The target was a type II toxin-antitoxin system RelE/ParE family toxin from the Chryseobacterium group.

Target sequence: MFQIEWSVTASKQRAIALEFWIEHNKSQTYSKKIFKESLRFEKLLVKNPFLGQITDFYEVRRVLILKNFSMYYKILNNLILIVAFRDNRRNPNNLEIDK

Starting nanobody, numbered sequentially along the chain: QVQLQESGGGLVQAGGSLRLSCAASERAFILNIMGWFRQGPGKEREFAAAINLYGGNTYYADSVKGRFTISRDNDKNTVYLQMNSLKPDDTAVYYCAATTIGNSRLGSIRSAYQYWGQGTQVTVSS

Predicted structure:
């Protein structure tokens, strides 16, 4: 049975994205939706670890969240490690992945 | 920004029980782990207990294990610390702490916590 963990980098990237959209929209609604979808995809990945699209990064896969965010992950034995979380509209070329 | 408000501290006799509460503000949904740290007179702030808000896993310092129980009510953005069989050595300021980091291995590590309450005093008399 797979377990989900988030890297420090991915956790911070998600938090930054959520805070940006709260401030930009002057509302928590969109950011709550982003967060809720990230949790839903954790459950989907536990059931289907290979669901995500293969990326150019070694052994890293990706799923899309609400069309505009990417959640990057590795499969390590019984662990799914979320290694990056990206707002595709704001940081399309600037991806940092924590090992 | 996330704000944390502790309540439920006070004076209690040794062997007694006390329940602490920590309410988080409206941004609480971004939090992954909440916990309690305590600082006794002349001591460093030390880990007591933590809970993963979405997975439900709990973690305890050896000094409180079996006596303290951490729990959550996500609808109220609140975590609780039920403290039973209290000892004079449990006397401390108890701080609520929270983090957006979703890594369970960091739950007992003070530097992983980004948000802190002001603290509530617990005094256990002999």
């Amino acid at each position: 049975m797979f377990q989900i963990e988030w890297s420090v980098t991915a956790s911070k990237q998600r938090a930054i994205a959520l805070e940006f959209w709260i401030e930009h929209n002057k509302s928590q609604t969109y950011s709550k939706k982003i967060f809720k979808e990230s949790l839903r995809f954790e459950k989907l990945l536990v059931k289907n670890p290979f669901l995500g699209q293969i990326t150019d990064f070694y052994e890293v896969r990706r799923v899309l969240i609400l069309k505009n965010f990417s959640m990057y992950y590795k499969i390590l034995n019984n662990l799914i490690l979320i290694v990056a979380f990206r707002d595709n509209r704001r940081n399309p070329n600037n991806l940092e992945i924590d090992k | 920004q996330v704000q944390l408000q502790e309540s439920g501290g006070g004076l209690v006799q040794a062997g007694g029980s006390l329940r602490l509460s920590c309410a988080a503000s409206e941004r609480a949904f971004i939090l992954n782990i909440m916990g309690w740290f305590r600082q006794g007179p002349g001591k460093e702030r030390e880990f007591a207990a933590a809970i993963n808000l979405y997975g439900g896993n709990t973690y305890y310092a050896d000094s409180v294990k079996g006596r303290f129980t951490i729990s959550r009510d996500n609808d109220k953005n609140t975590v609780y610390l039920q403290m039973n069989s209290l000892k004079p050595d449990d006397t401390a300021v108890y701080y609520c702490a929270a983090t957006t980091i979703g890594n369970s291995r960091l739950g007992s590590i003070r530097s992983a916590y980004q948000y802190w309450g002001q603290g509530t005093q617990v005094t256990v008399s002999s």

All structures and changes in binding described here were predicted by a computational model, and none was measured.

The first step, F29Y in the nanobody's CDR1, scored far below the starting design. Phe29 had packed against the target's Ile22, Gln28, Ser31, Lys32 and Phe35, whereas the tyrosine variant could not be placed on the target with confidence. Tyrosine adds only a hydroxyl, so the site may have lacked room or a hydrogen-bonding partner for it.

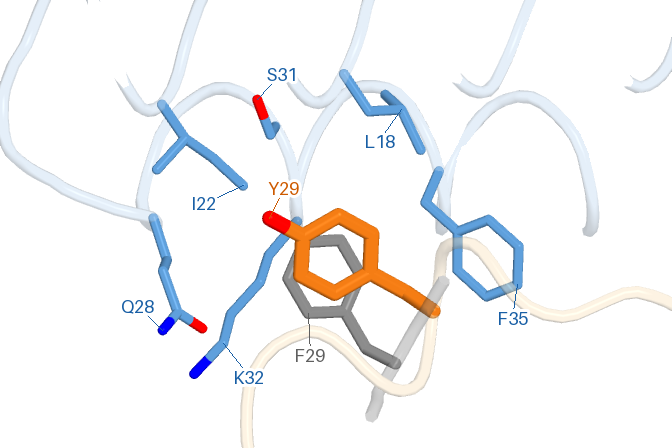
F29Y beside target Ile22, Gln28, Ser31, Lys32 and Phe35, with the old side chain in gray, the new one in orange and target residues in blue. Here and below, any dashes link polar atoms that lie close in one sampled model; some don't hold up in repeat predictions, and the text doesn't count them.

With S104K in CDR3, computed binding went down. Ser104 had hydrogen-bonded to the target's Glu5 through both backbone and side chain. Lysine might seem a natural partner for glutamate, but no reliable binding mode emerged, suggesting that its long side chain could not replace serine's short-range bond.

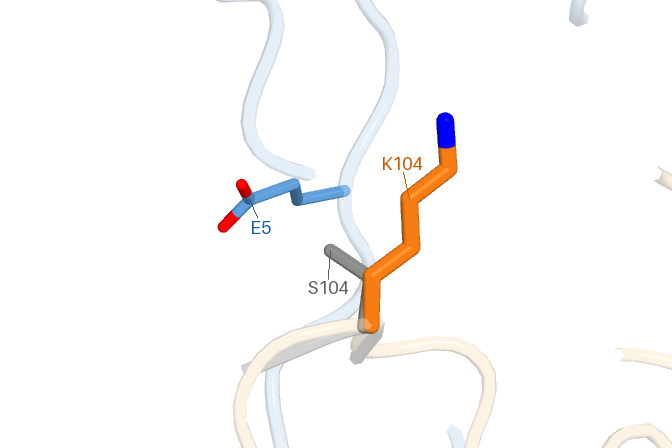
S104K beside target Glu5.

G107A, also in CDR3, made the modelled interaction stronger and was carried into the running best. Neither glycine nor alanine kept any consistent contact with the target, so the contacts did not explain the gain. Alanine restricts the backbone more than glycine does and may have steadied the loop.

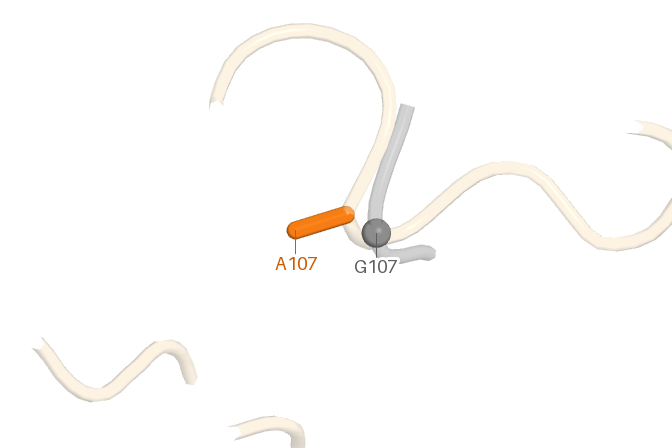
G107A, with no target residue near enough to be drawn.

Computed binding fell steeply with Y54N in CDR2. Tyr54 had rested against the target's Phe35 and Leu39, and with asparagine the model found no dependable arrangement of the complex. A small polar amide was probably a poor substitute for a broad ring over these hydrophobic side chains.

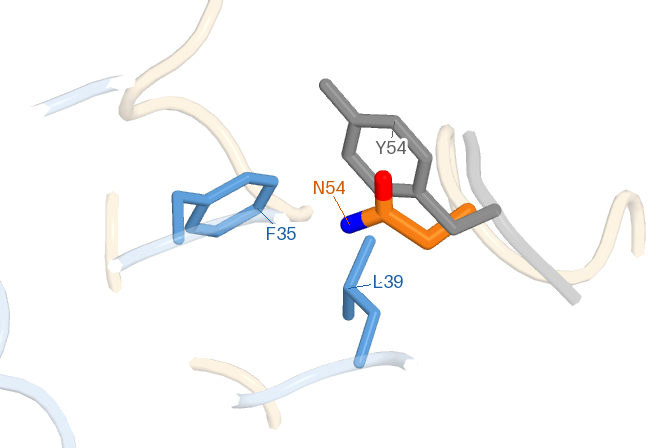
Y54N beside target Phe35 and Leu39.

The next step, F29N, scored far below the running best. Phenylalanine's packing among the target's Ile22, Gln28, Ser31, Lys32 and Phe35 again gave way to an uncertain placement. Together with the tyrosine result, this suggested that the site favored a large side chain with no polar group.

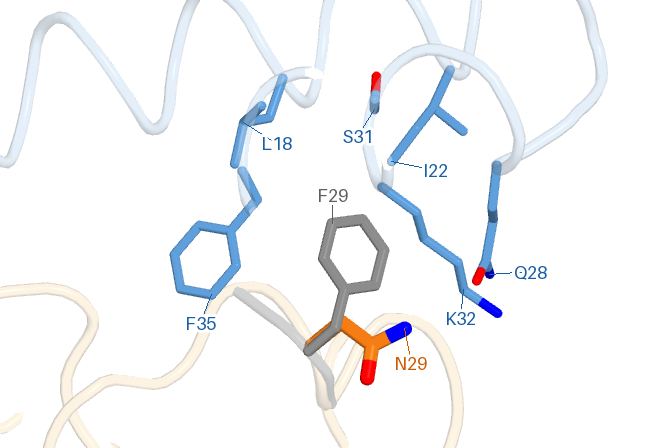
F29N, laid onto the earlier design's pose, near target Ile22, Gln28, Ser31, Lys32 and Phe35.

At the neighboring CDR1 position, I30M made the modelled interaction much stronger and joined G107A in the running best. Ile30 had packed only on the target's Leu18, while Met30 also reached Ala15 and Glu19. Its longer, unbranched chain could apparently lie along more of the helix, outweighing the accompanying loss of packing between the nanobody's Thr100 and target Ala15.

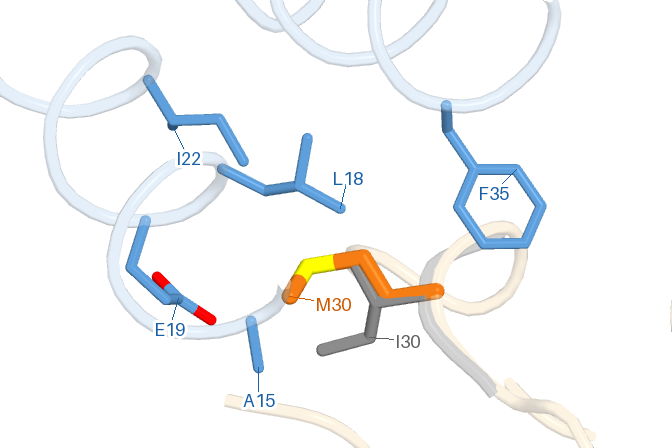
I30M beside target Ala15, Leu18, Glu19, Ile22 and Phe35.

T100I in CDR3 raised computed binding further and was also kept. Thr100 had by then only grazed the target's Ser11, Arg14 and Ala15, whereas Ile100 packed against Ser11, Lys12 and Ala15. Replacing the hydroxyl with an ethyl group preserved the branched shape and probably filled the space over the small serine and alanine, alongside the hydrocarbon stem of the lysine.

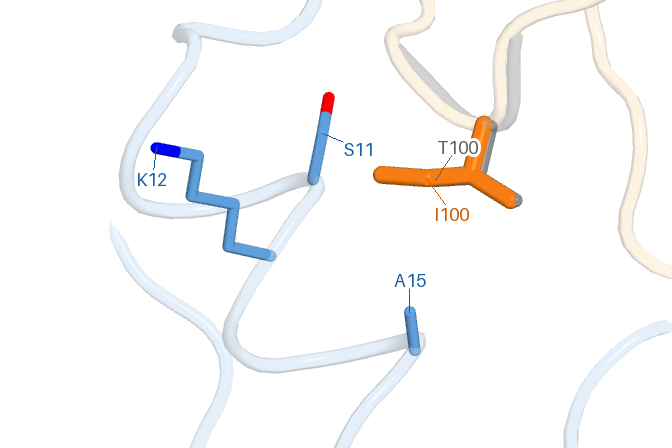
T100I beside target Ser11, Lys12 and Ala15.

E26Q in CDR1 scored about level with the running best and was not retained. Glu26 had only brushed the target's Gln28, and Gln26 made no lasting contact. The negative charge seemed to matter little at this peripheral position.

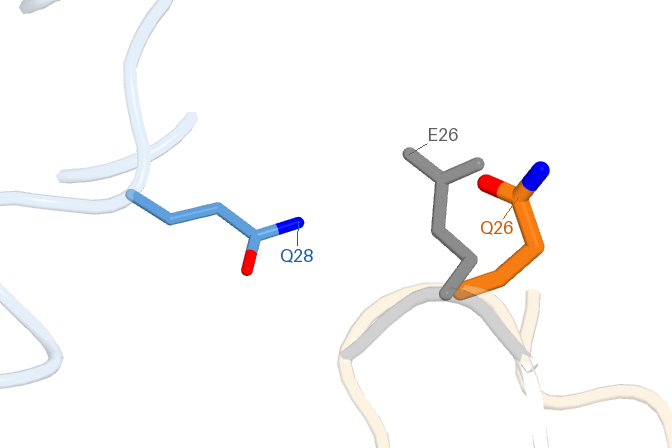
E26Q beside target Gln28.

The modelled interaction became much weaker with I100E. Isoleucine's packing on the target's Ser11, Lys12 and Ala15 disappeared, and the new carboxylate sat close to target Glu19. Lost nonpolar contact and repulsion between like charges probably both contributed, and the nearby Lys12 offered no compensating salt bridge.

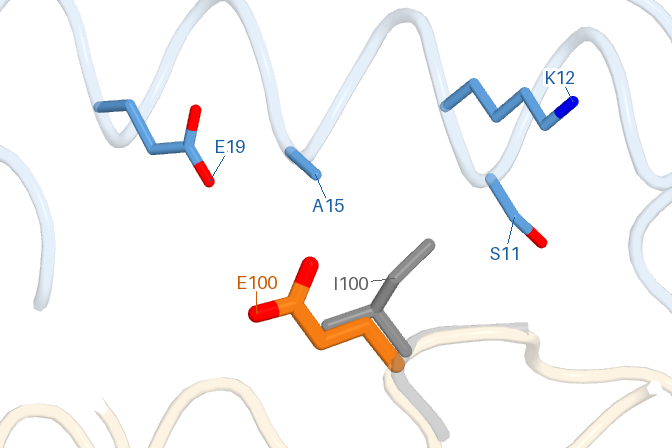
I100E beside target Ser11, Lys12, Ala15 and Glu19.

N103K in CDR3 lowered computed binding. Asn103 had formed a hydrogen bond to the backbone of the target's Trp6, while Lys103 only skimmed Glu5 and Trp6. As at nanobody position 104, a short polar side chain seemed better suited to this target strand than a long positive one, despite the adjacent glutamate.

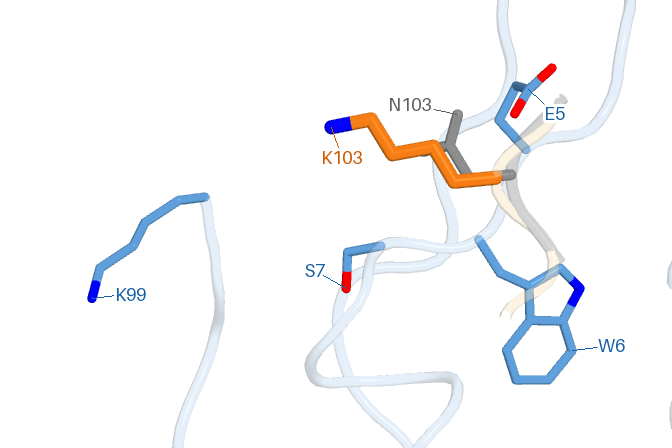
N103K beside target Glu5, Trp6, Ser7 and Lys99.

Back in CDR1, F29I scored far below the running best. Ile29 kept contact with the target's Ser31 and Lys32 but lost Ile22, Gln28 and Phe35. The nanobody's Met30 also came away from target Leu18 and Glu19, and its Ile100 from Ser11, although its Glu26 gained a backbone hydrogen bond to Gln28. Hydrophobicity alone was evidently insufficient, and the phenyl ring may have helped to seat the other binding residues.

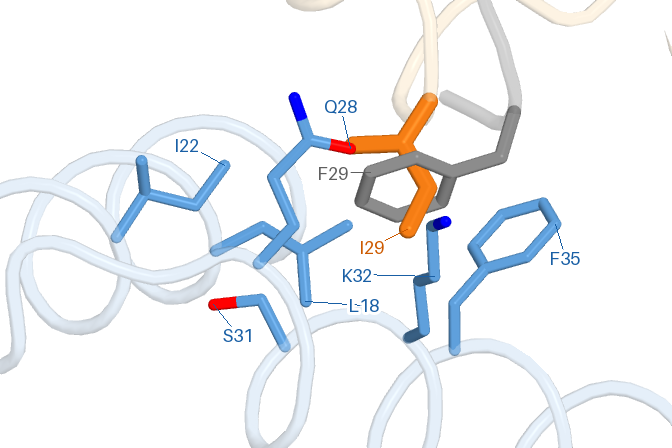
F29I beside target Leu18, Ile22, Gln28, Ser31, Lys32 and Phe35.

Computed binding went down with I101L in CDR3. Ile101 had packed on the target's Val8 and Ser11, but leucine held only Val8. The nanobody's Asn103 lost its hydrogen bond to the target's Trp6 backbone, while its Arg27 gained packing on Glu19. Because the two side chains are isomers, the branch point probably mattered, perhaps by setting the loop's position against the strand.

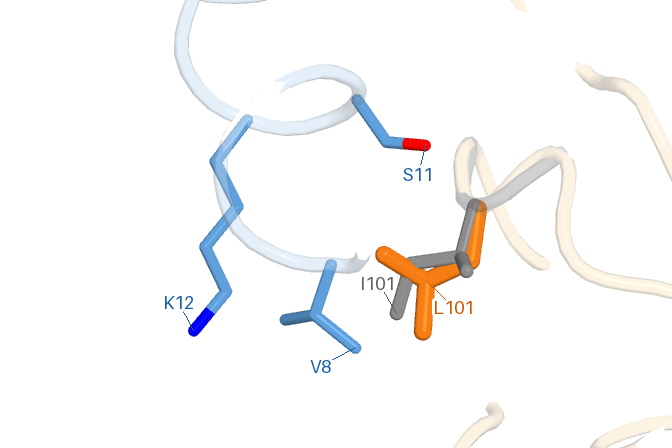
I101L beside target Val8, Ser11 and Lys12.

M30R left the modelled interaction far weaker. Arg30 formed a salt bridge with the target's Glu19, and the nanobody's Arg27 gained packing on the same residue, but methionine's packing across Ala15, Leu18 and Glu19 was gone. An ion pair, which must compete with water, apparently could not repay the loss of that nonpolar cover.

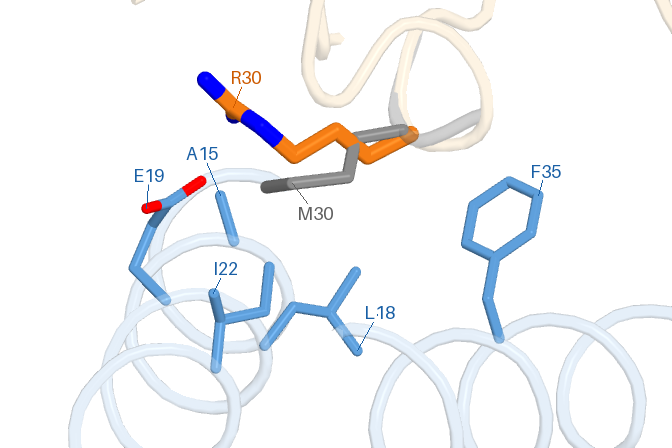
M30R beside target Ala15, Leu18, Glu19, Ile22 and Phe35.

With F29L, computed binding dropped sharply. Leu29 retained the target's Ser31, Lys32 and Phe35 and picked up Leu18, but it lost Ile22 and Gln28, and the nanobody's Ile100 no longer packed on target Ser11. Neither leucine nor isoleucine reached Ile22 and Gln28, which suggested that the site needed the span and flat shape of an unsubstituted ring.

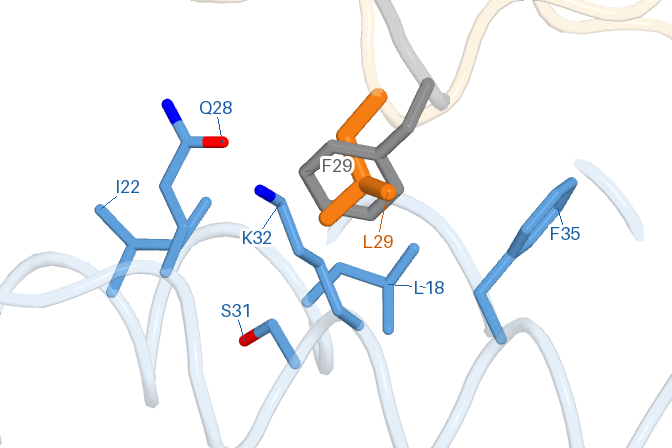
F29L beside target Leu18, Ile22, Gln28, Ser31, Lys32 and Phe35.

R27V in CDR1 scored well below the running best, by a large margin. Arg27 had packed against the target's Ile22, whereas Val27 made only glancing contact with Ile22 and Gln28. Valine is the more hydrophobic residue, but it was probably too short to cover the surface that arginine reached.

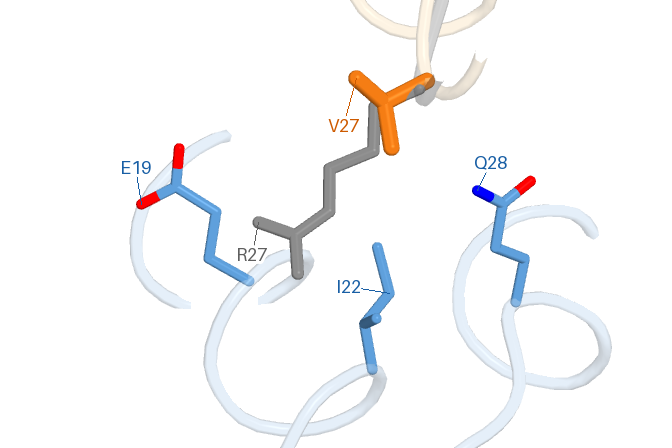
R27V beside target Glu19, Ile22 and Gln28.

Y115R in CDR3 left computed binding essentially unchanged, and tyrosine stayed. Tyr115 had lain in marginal contact with the target's Glu19, and Arg115 formed no persistent interaction. Placing an opposite charge in the vicinity was not enough to create a salt bridge.

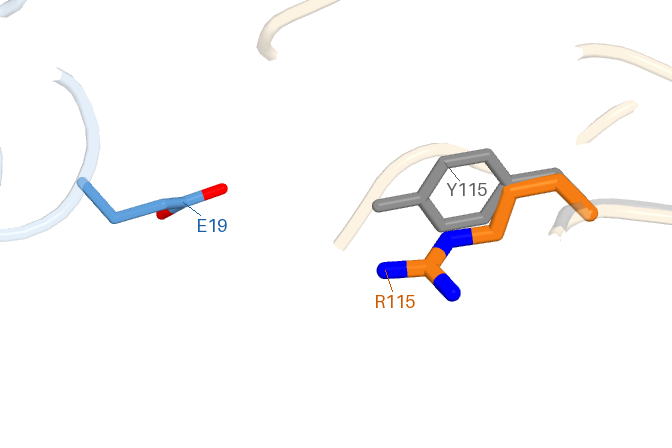
Y115R near target Glu19.

The modelled interaction was about as strong after G102S in CDR3, so the running best kept glycine. Both residues hydrogen-bonded through their backbone to the target's Ser11 and to the backbone of Trp6. Serine added packing on Trp6, and the nanobody's Arg27 gained packing on target Glu19, without evident benefit. This position seemed to contribute mainly through its backbone.

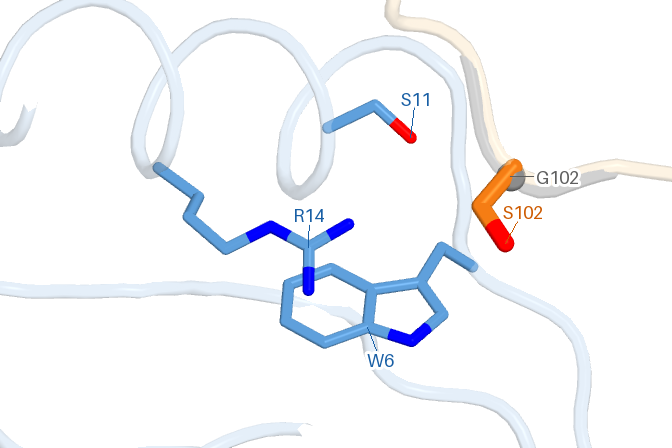
G102S beside target Trp6, Ser11 and Arg14.

R27F scored below the running best. Phe27 packed on the target's Ile22 just as Arg27 had, so the contacts alone did not account for the decline. The loss was smaller than with valine, consistent with a need for reach, and arginine's flexibility or its charge near target Glu19 may have supplied the rest.

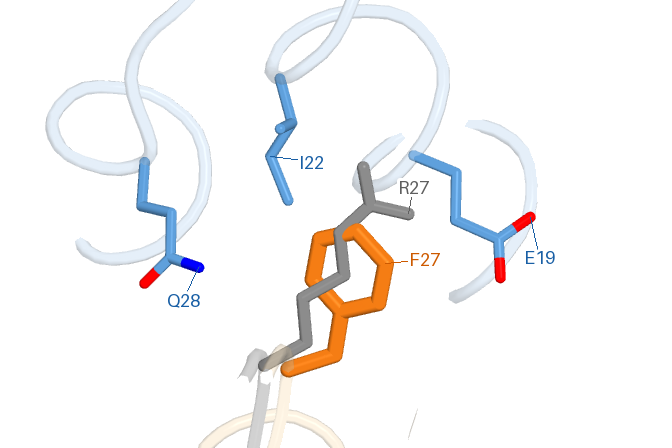
R27F beside target Glu19, Ile22 and Gln28.

The best design overall carried G107A, I30M and T100I, and it scored far above the starting nanobody. Its interface was confidently predicted and also included a hydrogen bond from the nanobody's Asn32 to target Arg14.

Final sequence: QVQLQESGGGLVQAGGSLRLSCAASERAFMLNIMGWFRQGPGKEREFAAAINLYGGNTYYADSVKGRFTISRDNDKNTVYLQMNSLKPDDTAVYYCAATIIGNSRLASIRSAYQYWGQGTQVTVSS

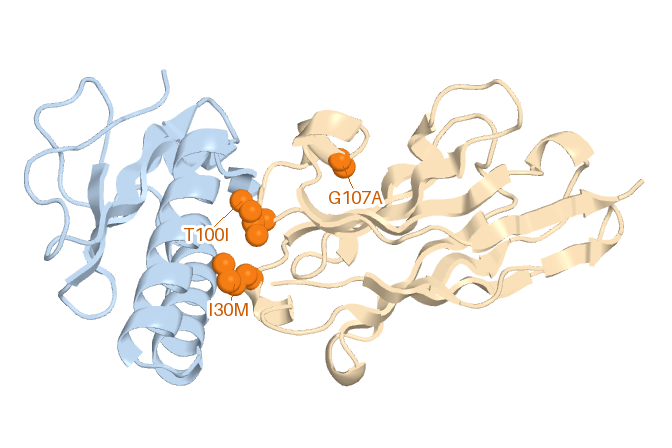
The final complex, with the target in pale blue, the nanobody in pale orange and the side chains that differ from the start as orange spheres.

Across these steps, the predictions favored close, largely nonpolar packing on the target's helical surface. Binder position 29 called for phenylalanine, spanning target Ile22, Gln28, Ser31, Lys32 and Phe35, and position 54 for tyrosine over Phe35 and Leu39. A long, flexible, uncharged methionine suited position 30 across Ala15, Leu18 and Glu19. Isoleucine was preferred at both 100 and 101, covering Val8, Ser11, Lys12 and Ala15 between them, and arginine at 27, where it reached Ile22.

At the target strand containing Glu5 and Trp6, the predictions favored hydrogen bonds from the binder's backbone at 102, where glycine or serine served, and from the short polar side chains of Asn103 and Ser104. Alanine was preferred to glycine at binder position 107 without steady target contact, while positions 26 and 115 were indifferent to the edits tried.

The changes to avoid, by the same predictions, were altering the ring at binder position 29, shortening the side chain at 27 or 54, moving the branch point at 101, and placing a negative charge at 100 near target Glu19. Positive charges introduced near the target's glutamates never raised computed binding, and they lowered it wherever they displaced established packing or a hydrogen bond.